# Side-chain changes in an antibody Fv modelled against a putative quinol monooxygenase

The target is a putative quinol monooxygenase from Phaeobacter.

Target sequence: MQEAIIVTIKPIRETREAIISMLKEMIRKTQDFPGCLTARFLDSQDRKELVIFQVWDSSEALEAYLTWRAERGDFMQINDYIEEEQVFRTYSVLV

Starting Fv, numbered sequentially along each chain: VH: EVQLQESGPGLVKPGGSLSLSCAASGFTFSSYQMSWVRQTPERGLEWVAYISKGGHTFYAPSTVKGRFTVSRDNAKNTLYLQMNSLTSEDTAVYYCAATTESLFGGFAYWGQGTLVTVSS VL: DIQMTQSPASLSASVGDRVTITCRASENIYFGLAWYQQKPGKSPKLLVYNSKRLHEGVPSRFSGSGSGTDFSLTISSLQPEDFATYYCQHTFSSPRTFGSGTKLEIK

Predicted structure:
Amino acid sequence: MQEAIIVTIKPIRETREAIISMLKEMIRKTQDFPGCLTARFLDSQDRKELVIFQVWDSSEALEAYLTWRAERGDFMQINDYIEEEQVFRTYSVLV
Amino acid sequence: EVQLQESGPGLVKPGGSLSLSCAASGFTFSSYQMSWVRQTPERGLEWVAYISKGGHTFYAPSTVKGRFTVSRDNAKNTLYLQMNSLTSEDTAVYYCAATTESLFGGFAYWGQGTLVTVSS
Amino acid sequence: DIQMTQSPASLSASVGDRVTITCRASENIYFGLAWYQQKPGKSPKLLVYNSKRLHEGVPSRFSGSGSGTDFSLTISSLQPEDFATYYCQHTFSSPRTFGSGTKLEIK
């Protein structure tokens, strides 16, 4: 079953461009990770929220990616650029 | 040797304020995200607040937001918790804790705990 | 919020026994789970993080397993110093909630 993950981020206004640049680079690499079907980086219309949206061909593929990301330790660097802790939610893909 | 030590116990009346501090040694404090966690027999362990390496703060929902303020002084290796408008629900043992650097990591180091009592 | 259901609430065992404590998450938390040991009057001590990784200095008789929603902590041969309360905590997303604990008592 395909699985999606949504990460919601509320960037600090003054350093918003820094976190956007940082996350763009990470997400380009994610698009090439085995089992990644889609990886998108989205901005809200009011520019107060950033969204990472990814679809994986299985829950196991998403878990392998998250394991690899955790071992690198690079994602946690964003914590100095956000107003609130990021929110992770996962979904089964129905269509 | 890693050590985290909270300020001594506090007794305060309802509506009052209390400041806690946590002194750190034995590790590079400025490289760790830090948390406050509290514990009661009735409610168990409860995460209170989290502060990033650069001092950006996150709070547990509802019961502490707007009343508690976390800060850190990396030059002094010290974490702080300012608690205002205290109620009896805030009576607990308060721990400072350091988070592992792994994504989804746990709390690697804990202080000894300090009792905060809110009582008339 | 993600709820953590920990069982059993208490458990009696003898030195040398193999003990397993379980924790269930209300939704998929992948490997975002930690285990802590707490003795009376002491702070919690991290045993396992990321579901299966032993924290530095933790004896090898402790092991974590599971992924997704179902997790366990196993002590392969119980020692006298292992009688304590054990907590799980999900670390996947905010808020990072704790289980209610399992008190492990000497039989």

Every structure and every effect on binding described here comes from computation, and none from experiment.

## The heavy-chain loops and their light-chain neighbours

The first mutant, heavy-chain S52V/L103F, is predicted to be very harmful. In the starting design, Ser52 of CDR-H2 rests against target Asn79 and hydrogen-bonds to Asp80, while Leu103 of CDR-H3 lies on target Arg69, Ala70 and Met76. Valine lacks the hydroxyl and phenylalanine needs more room, but the mutant cannot be placed reliably, so neither can be singled out.

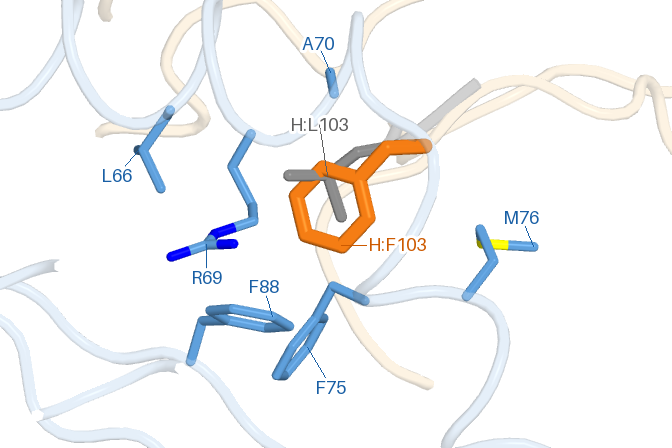
Heavy-chain L103F near target Arg69, Ala70 and Met76, with the old side chain gray, the new one orange and the target blue. Each close-up shows one of several predicted models, with close polar atoms joined by dashes; the text follows the consensus of the predictions, so the two can differ.

Heavy-chain S52N/F104L with light-chain S94Y also greatly reduces predicted binding. Besides Ser52, it alters CDR-H3 Phe104, which touches target Phe88, and CDR-L3 Ser94, which touches target Glu85. Again no dependable arrangement emerges, and the starting design stays.

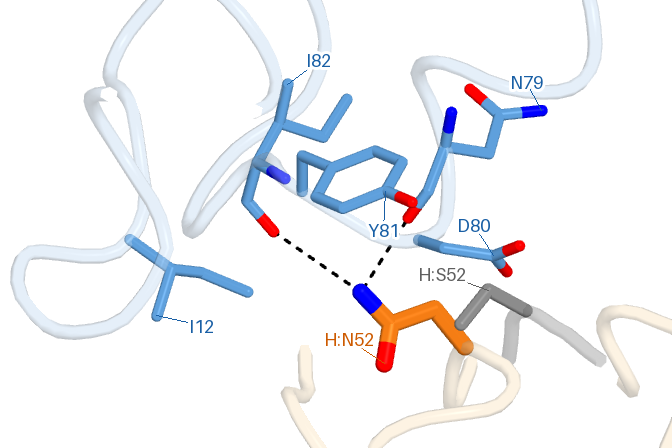
Heavy-chain S52N beside target Asn79 and Asp80.

Heavy-chain G54L, in CDR-H2, is predicted to be harmless but is not kept. Glycine's backbone hydrogen bond to target Asp80 gives way to leucine packing on the same residue, apparently an even trade.

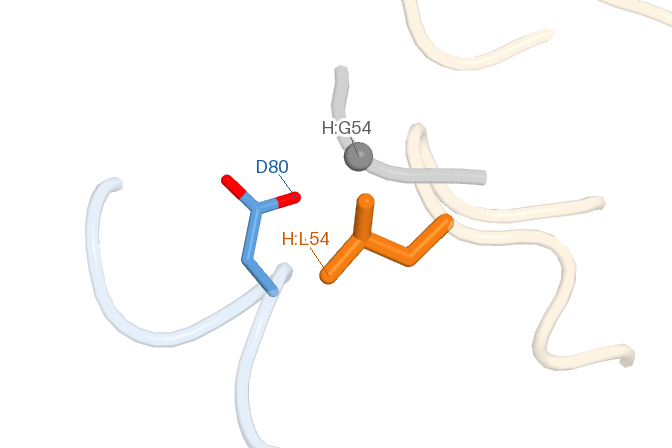
Heavy-chain G54L beside target Asp80.

Predicted binding is essentially unchanged by heavy-chain Q33N with light-chain F31T, and the pair is dropped. In CDR-H1, the shorter asparagine loses glutamine's hydrogen bond to target Asn79. In CDR-L1, threonine meets target Glu63, whereas phenylalanine covered Leu66, Thr67 and Ala70. New contacts from heavy-chain Leu103 to target Phe75 and Phe88 may compensate.

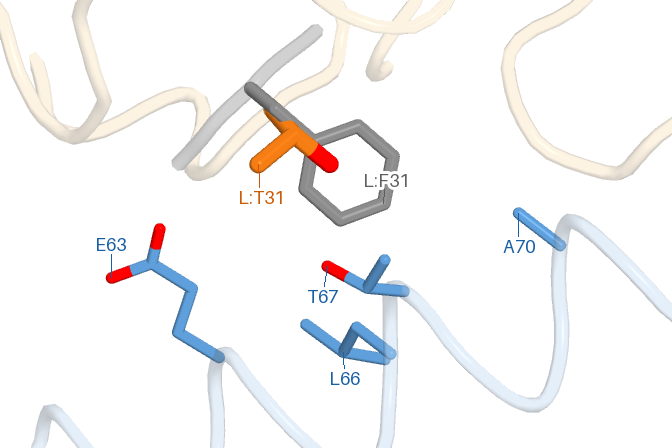
Light-chain F31T with target Glu63, Leu66, Thr67 and Ala70.

Heavy-chain F104W greatly improves predicted binding and becomes the best design so far. Tryptophan keeps the contact with target Phe88, and its broader ring plausibly fills this hydrophobic site better. Its neighbours adjust too: heavy-chain Leu103 reaches Phe88, and light-chain Tyr30 exchanges a hydrogen bond to target Glu3 for bonds to Thr90.

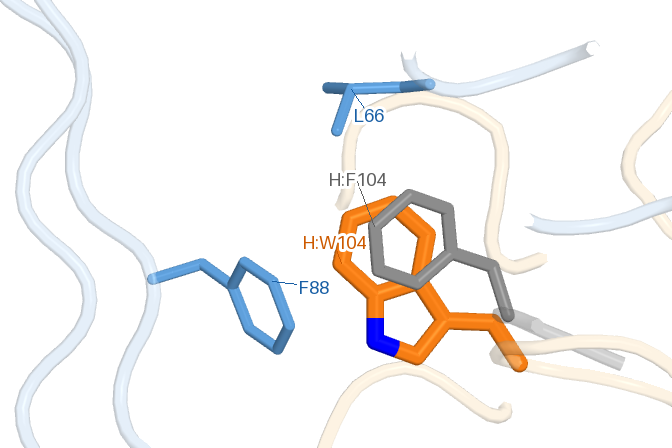
Heavy-chain F104W with target Leu66 and Phe88.

On this new background, heavy-chain F58I with light-chain F92M is predicted to be very harmful. Phe58 of CDR-H2 lay across target Ile82, Glu84 and Glu85, and Phe92 of CDR-L3 against target Phe88. Isoleucine finds no lasting partner and methionine only grazes Phe88. The binder shifts, pulling heavy-chain Gln33 and Ser52 off target Asn79.

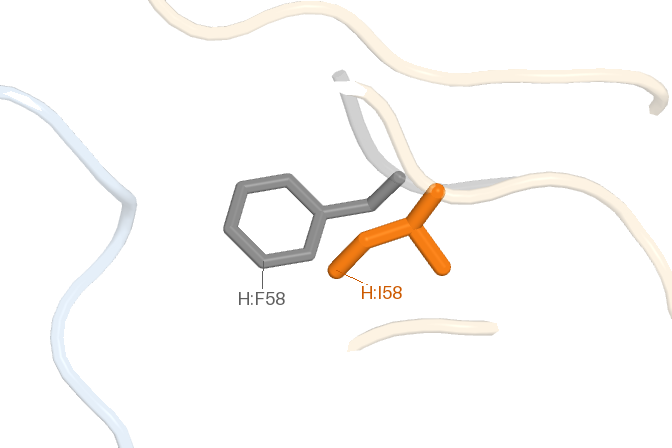
Heavy-chain F58I, with the old binder superposed on the new pose and no target residue close enough to draw.

A large reduction in predicted binding follows heavy-chain G55D. This CDR-H2 glycine only brushed target Asp80, and aspartate makes no stable contact, while heavy-chain His56 loses its hydrogen bond to the backbone of target Ile82. The loop may need glycine's flexibility, or the acidic target surface may repel another carboxylate.

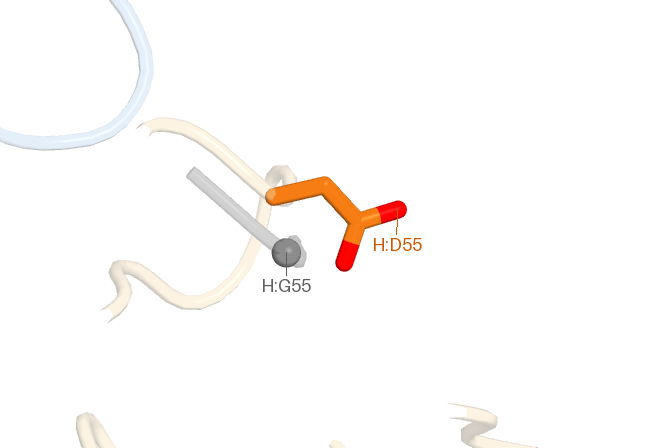
Heavy-chain G55D, with no target residue close enough to draw.

Heavy-chain Y50N is likewise predicted to be very harmful. The CDR-H2 tyrosine was only marginally in touch with target Asn79 and Glu85, but asparagine reaches neither, and light-chain Ser94 loses a hydrogen bond to Glu85. The ring may support its neighbours more than its own contacts suggest.

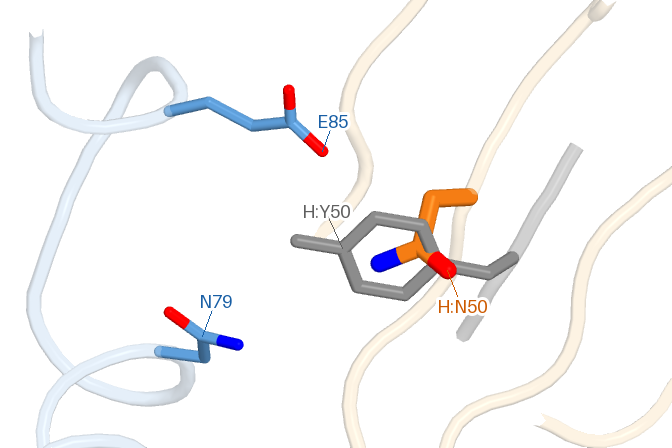
Heavy-chain Y50N with target Asn79 and Glu85.

## Light-chain contacts with the helix and Glu85

With light-chain F31Y, predicted binding is sharply reduced. Tyrosine hydrogen-bonds to target Glu63 but gives up phenylalanine's packing on the helix at Leu66, Thr67 and Ala70. Threonine also left that patch without an overall penalty, albeit alongside another change, so lost packing is an incomplete explanation. The longer, hydroxyl-tipped ring may simply fit poorly.

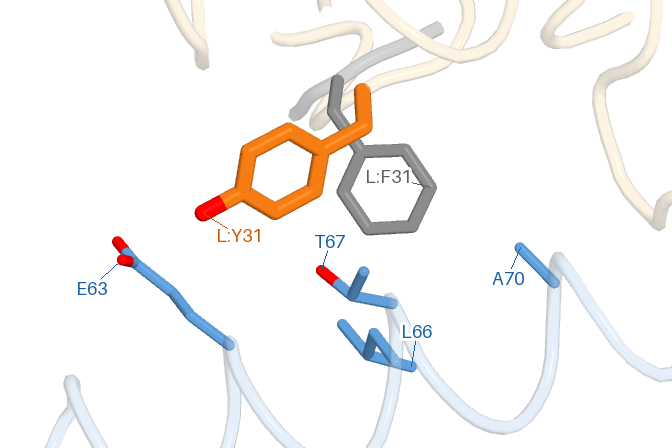
Light-chain F31Y with target Glu63, Leu66, Thr67 and Ala70.

Light-chain F92L/S94A is predicted to be harmless and is not retained. Leucine loses touch with target Phe88, and alanine keeps the backbone hydrogen bond to target Glu85 while losing the side-chain one. Neither the ring nor the hydroxyl appears essential.

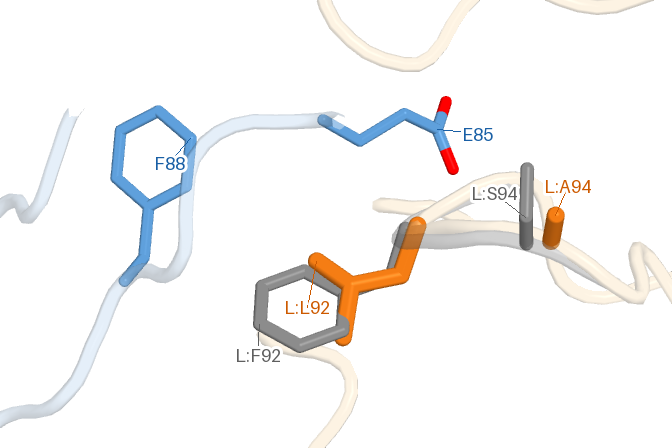
Light-chain F92L/S94A with target Glu85 and Phe88.

Light-chain S94P reduces predicted binding by a wide margin. Proline has neither a backbone NH nor a hydroxyl, so both hydrogen bonds to target Glu85 give way to simple packing. The binder moves, and heavy-chain Gln33 and Ser52 leave target Asn79. Comparison with alanine suggests that the backbone bond matters more.

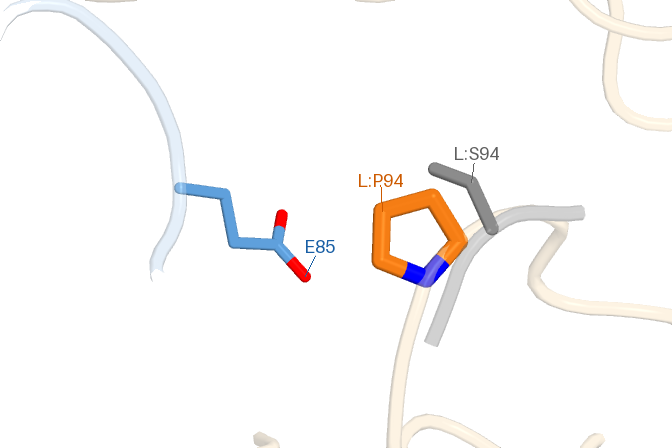
Light-chain S94P beside target Glu85, with the old binder superposed on the new pose.

## Across both sides of the interface

Heavy-chain H56K with light-chain R53K/F92L is predicted to be helpful and is carried forward as the best design so far. In CDR-H2, histidine's bond to the backbone of target Ile82 is replaced by lysine packing on Asn79 and Glu83. In CDR-L2, Lys53 forms a salt bridge with target Glu71, which arginine had only skimmed, while light-chain Leu92 again leaves target Phe88. Flexible, positive side chains should suit this acidic surface, though no change is tested alone.

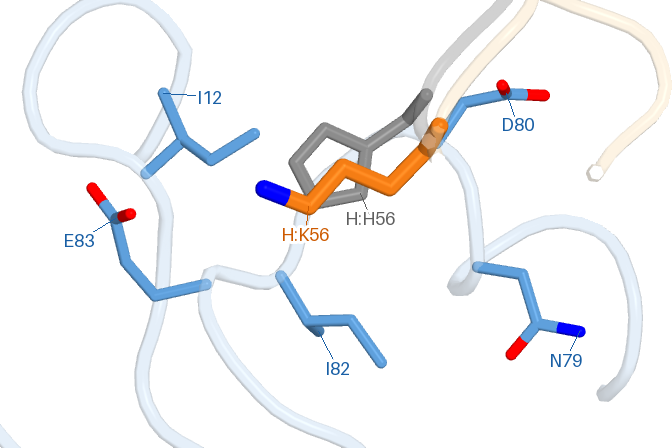
Heavy-chain H56K with target Asn79, Asp80, Ile82 and Glu83.

Predicted binding is greatly reduced by heavy-chain S52V/S102L/W104L, which yields no trustworthy complex. It removes Ser52's hydrogen bond to target Asp80 and Trp104's ring from target Phe88, and enlarges CDR-H3 Ser102 at the fringe of target Ala70 and Met76. Any of these could be responsible.

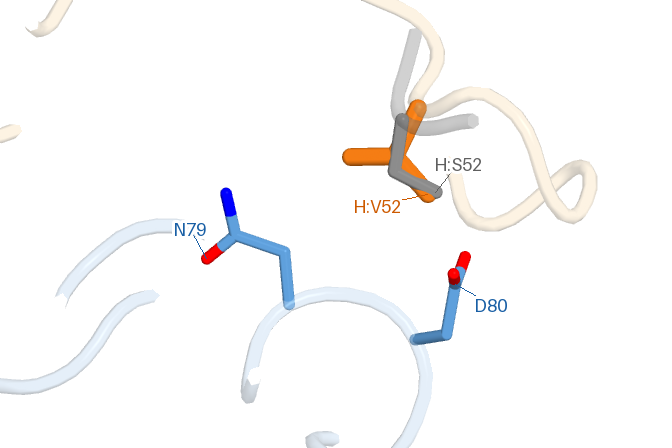
Heavy-chain S52V beside target Asn79 and Asp80.

Heavy-chain G54K/L103I with light-chain Y30W is predicted to be very harmful. Lys54 retains the backbone bond to target Asp80. Ile103 adds packing on target Phe75 and Met76 but loses leucine's backbone hydrogen bond with Ala70. In CDR-L1, Trp30 adds target Leu66 to tyrosine's contacts with Phe88 and Thr90. These mostly richer contacts do not account for the result.

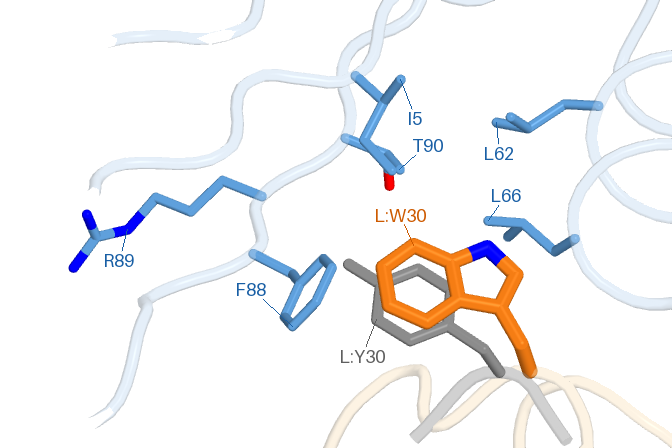
Light-chain Y30W with target Leu66, Phe88 and Thr90.

## The contacts around Glu85 and Glu71

Light-chain S94Q reduces predicted binding, though less severely than proline did. The backbone bond to target Glu85 survives, but glutamine merely leans on the glutamate where serine's hydroxyl bonded to it. Since alanine was tolerated, extra length is the likelier problem.

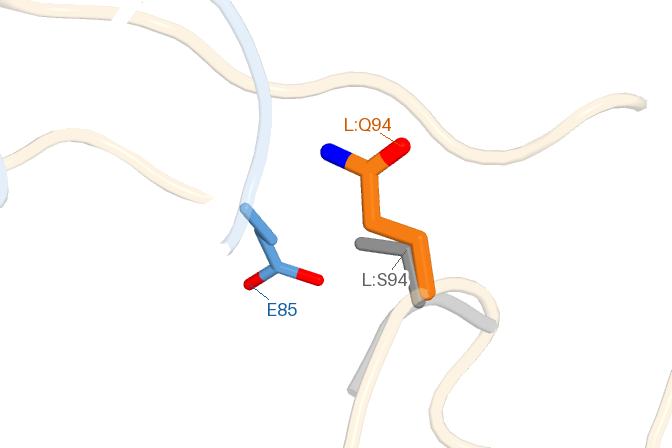
Light-chain S94Q beside target Glu85.

Heavy-chain G54E with light-chain S94Y is predicted to be very harmful, and no credible pose is found. Glutamate puts a negative charge where glycine bonded to target Asp80, and tyrosine brings a bulky ring where serine bonded to target Glu85. Repulsion and crowding are both plausible.

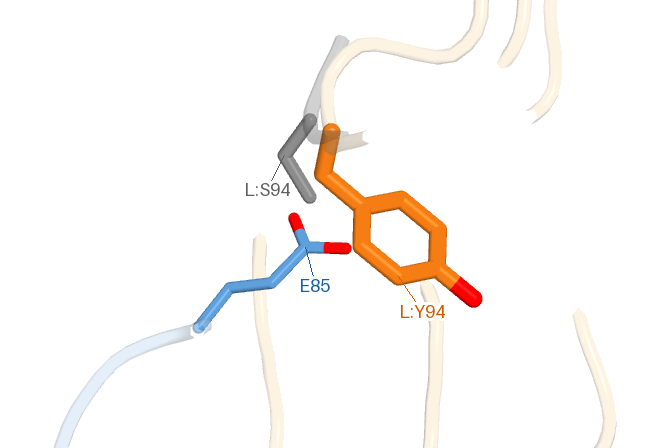
Light-chain S94Y beside target Glu85.

Heavy-chain T99S with light-chain K53R leaves predicted binding about unchanged and is set aside. Neither threonine nor serine at this CDR-H3 position holds a contact with the target. Arginine keeps lysine's salt bridge to target Glu71, suggesting that either base serves.

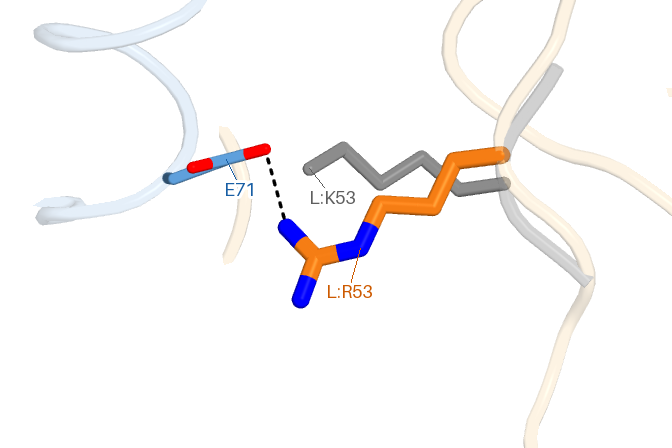
Light-chain K53R beside target Glu71.

Predicted binding is improved by light-chain F31I/S94T, and both changes are kept. Isoleucine narrows phenylalanine's helix contact to target Thr67, while threonine preserves both of serine's hydrogen bonds to target Glu85. Light-chain Tyr30 gains target Leu66, and heavy-chain Tyr50 bonds to target Asn79, although the salt bridge to target Glu71 is lost. A better overall fit is plausible, but the credit cannot be divided.

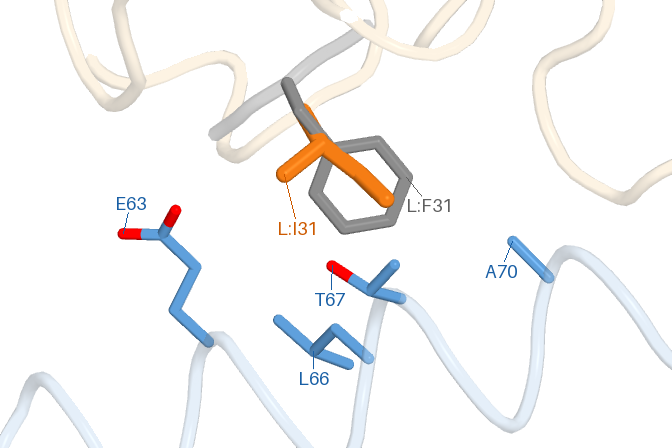
Light-chain F31I with target Glu63, Leu66, Thr67 and Ala70.

## What the target wants from a binder

This last mutant is the best design overall, with predicted binding greatly improved over the start. It carries heavy-chain H56K/F104W and light-chain F31I/R53K/F92L/S94T.

Final Fv: VH: EVQLQESGPGLVKPGGSLSLSCAASGFTFSSYQMSWVRQTPERGLEWVAYISKGGKTFYAPSTVKGRFTVSRDNAKNTLYLQMNSLTSEDTAVYYCAATTESLWGGFAYWGQGTLVTVSS VL: DIQMTQSPASLSASVGDRVTITCRASENIYIGLAWYQQKPGKSPKLLVYNSKKLHEGVPSRFSGSGSGTDFSLTISSLQPEDFATYYCQHTLSTPRTFGSGTKLEIK

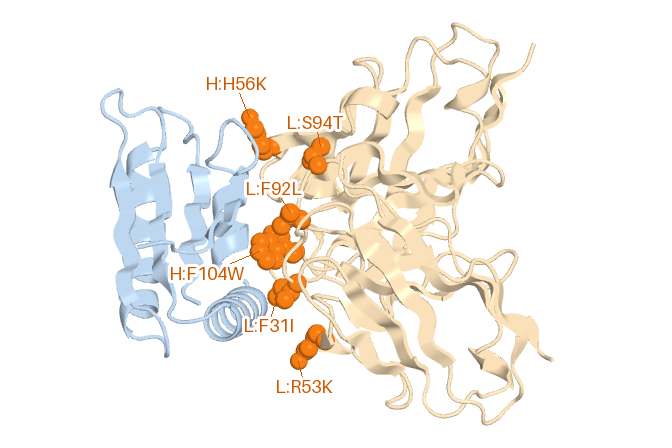
The final complex, with the target pale blue, the binder pale orange and side chains that differ from the start as orange spheres.

The predictions favor a large aromatic side chain over target Leu66 and Phe88. Heavy-chain Trp104 supplies it and is the only change shown to help on its own. It is flanked by light-chain Tyr30, while heavy-chain Leu103 and light-chain Ile31 provide aliphatic contacts at target Ala70 and Thr67.

Along target Asn79 to Glu85, the predictions favor hydrogen-bond donors and positive charge, supported by the rings of heavy-chain Tyr50 and Phe58. Heavy-chain Ser52 and the Gly54 backbone engage target Asp80, and heavy-chain Lys56 meets target Glu83. Target Glu85 pairs with light-chain Arg96 and with a small residue at light-chain 94 that has a free backbone NH, such as serine or threonine. Light-chain 92 does not appear to need a ring.

The changes to avoid are aspartate at heavy-chain 55, asparagine at heavy-chain 50, tyrosine at light-chain 31, and proline or long side chains at light-chain 94. Replacing heavy-chain Ser52 or Phe58, or shrinking heavy-chain 104, also looks risky, although these were tried only in combination with other changes.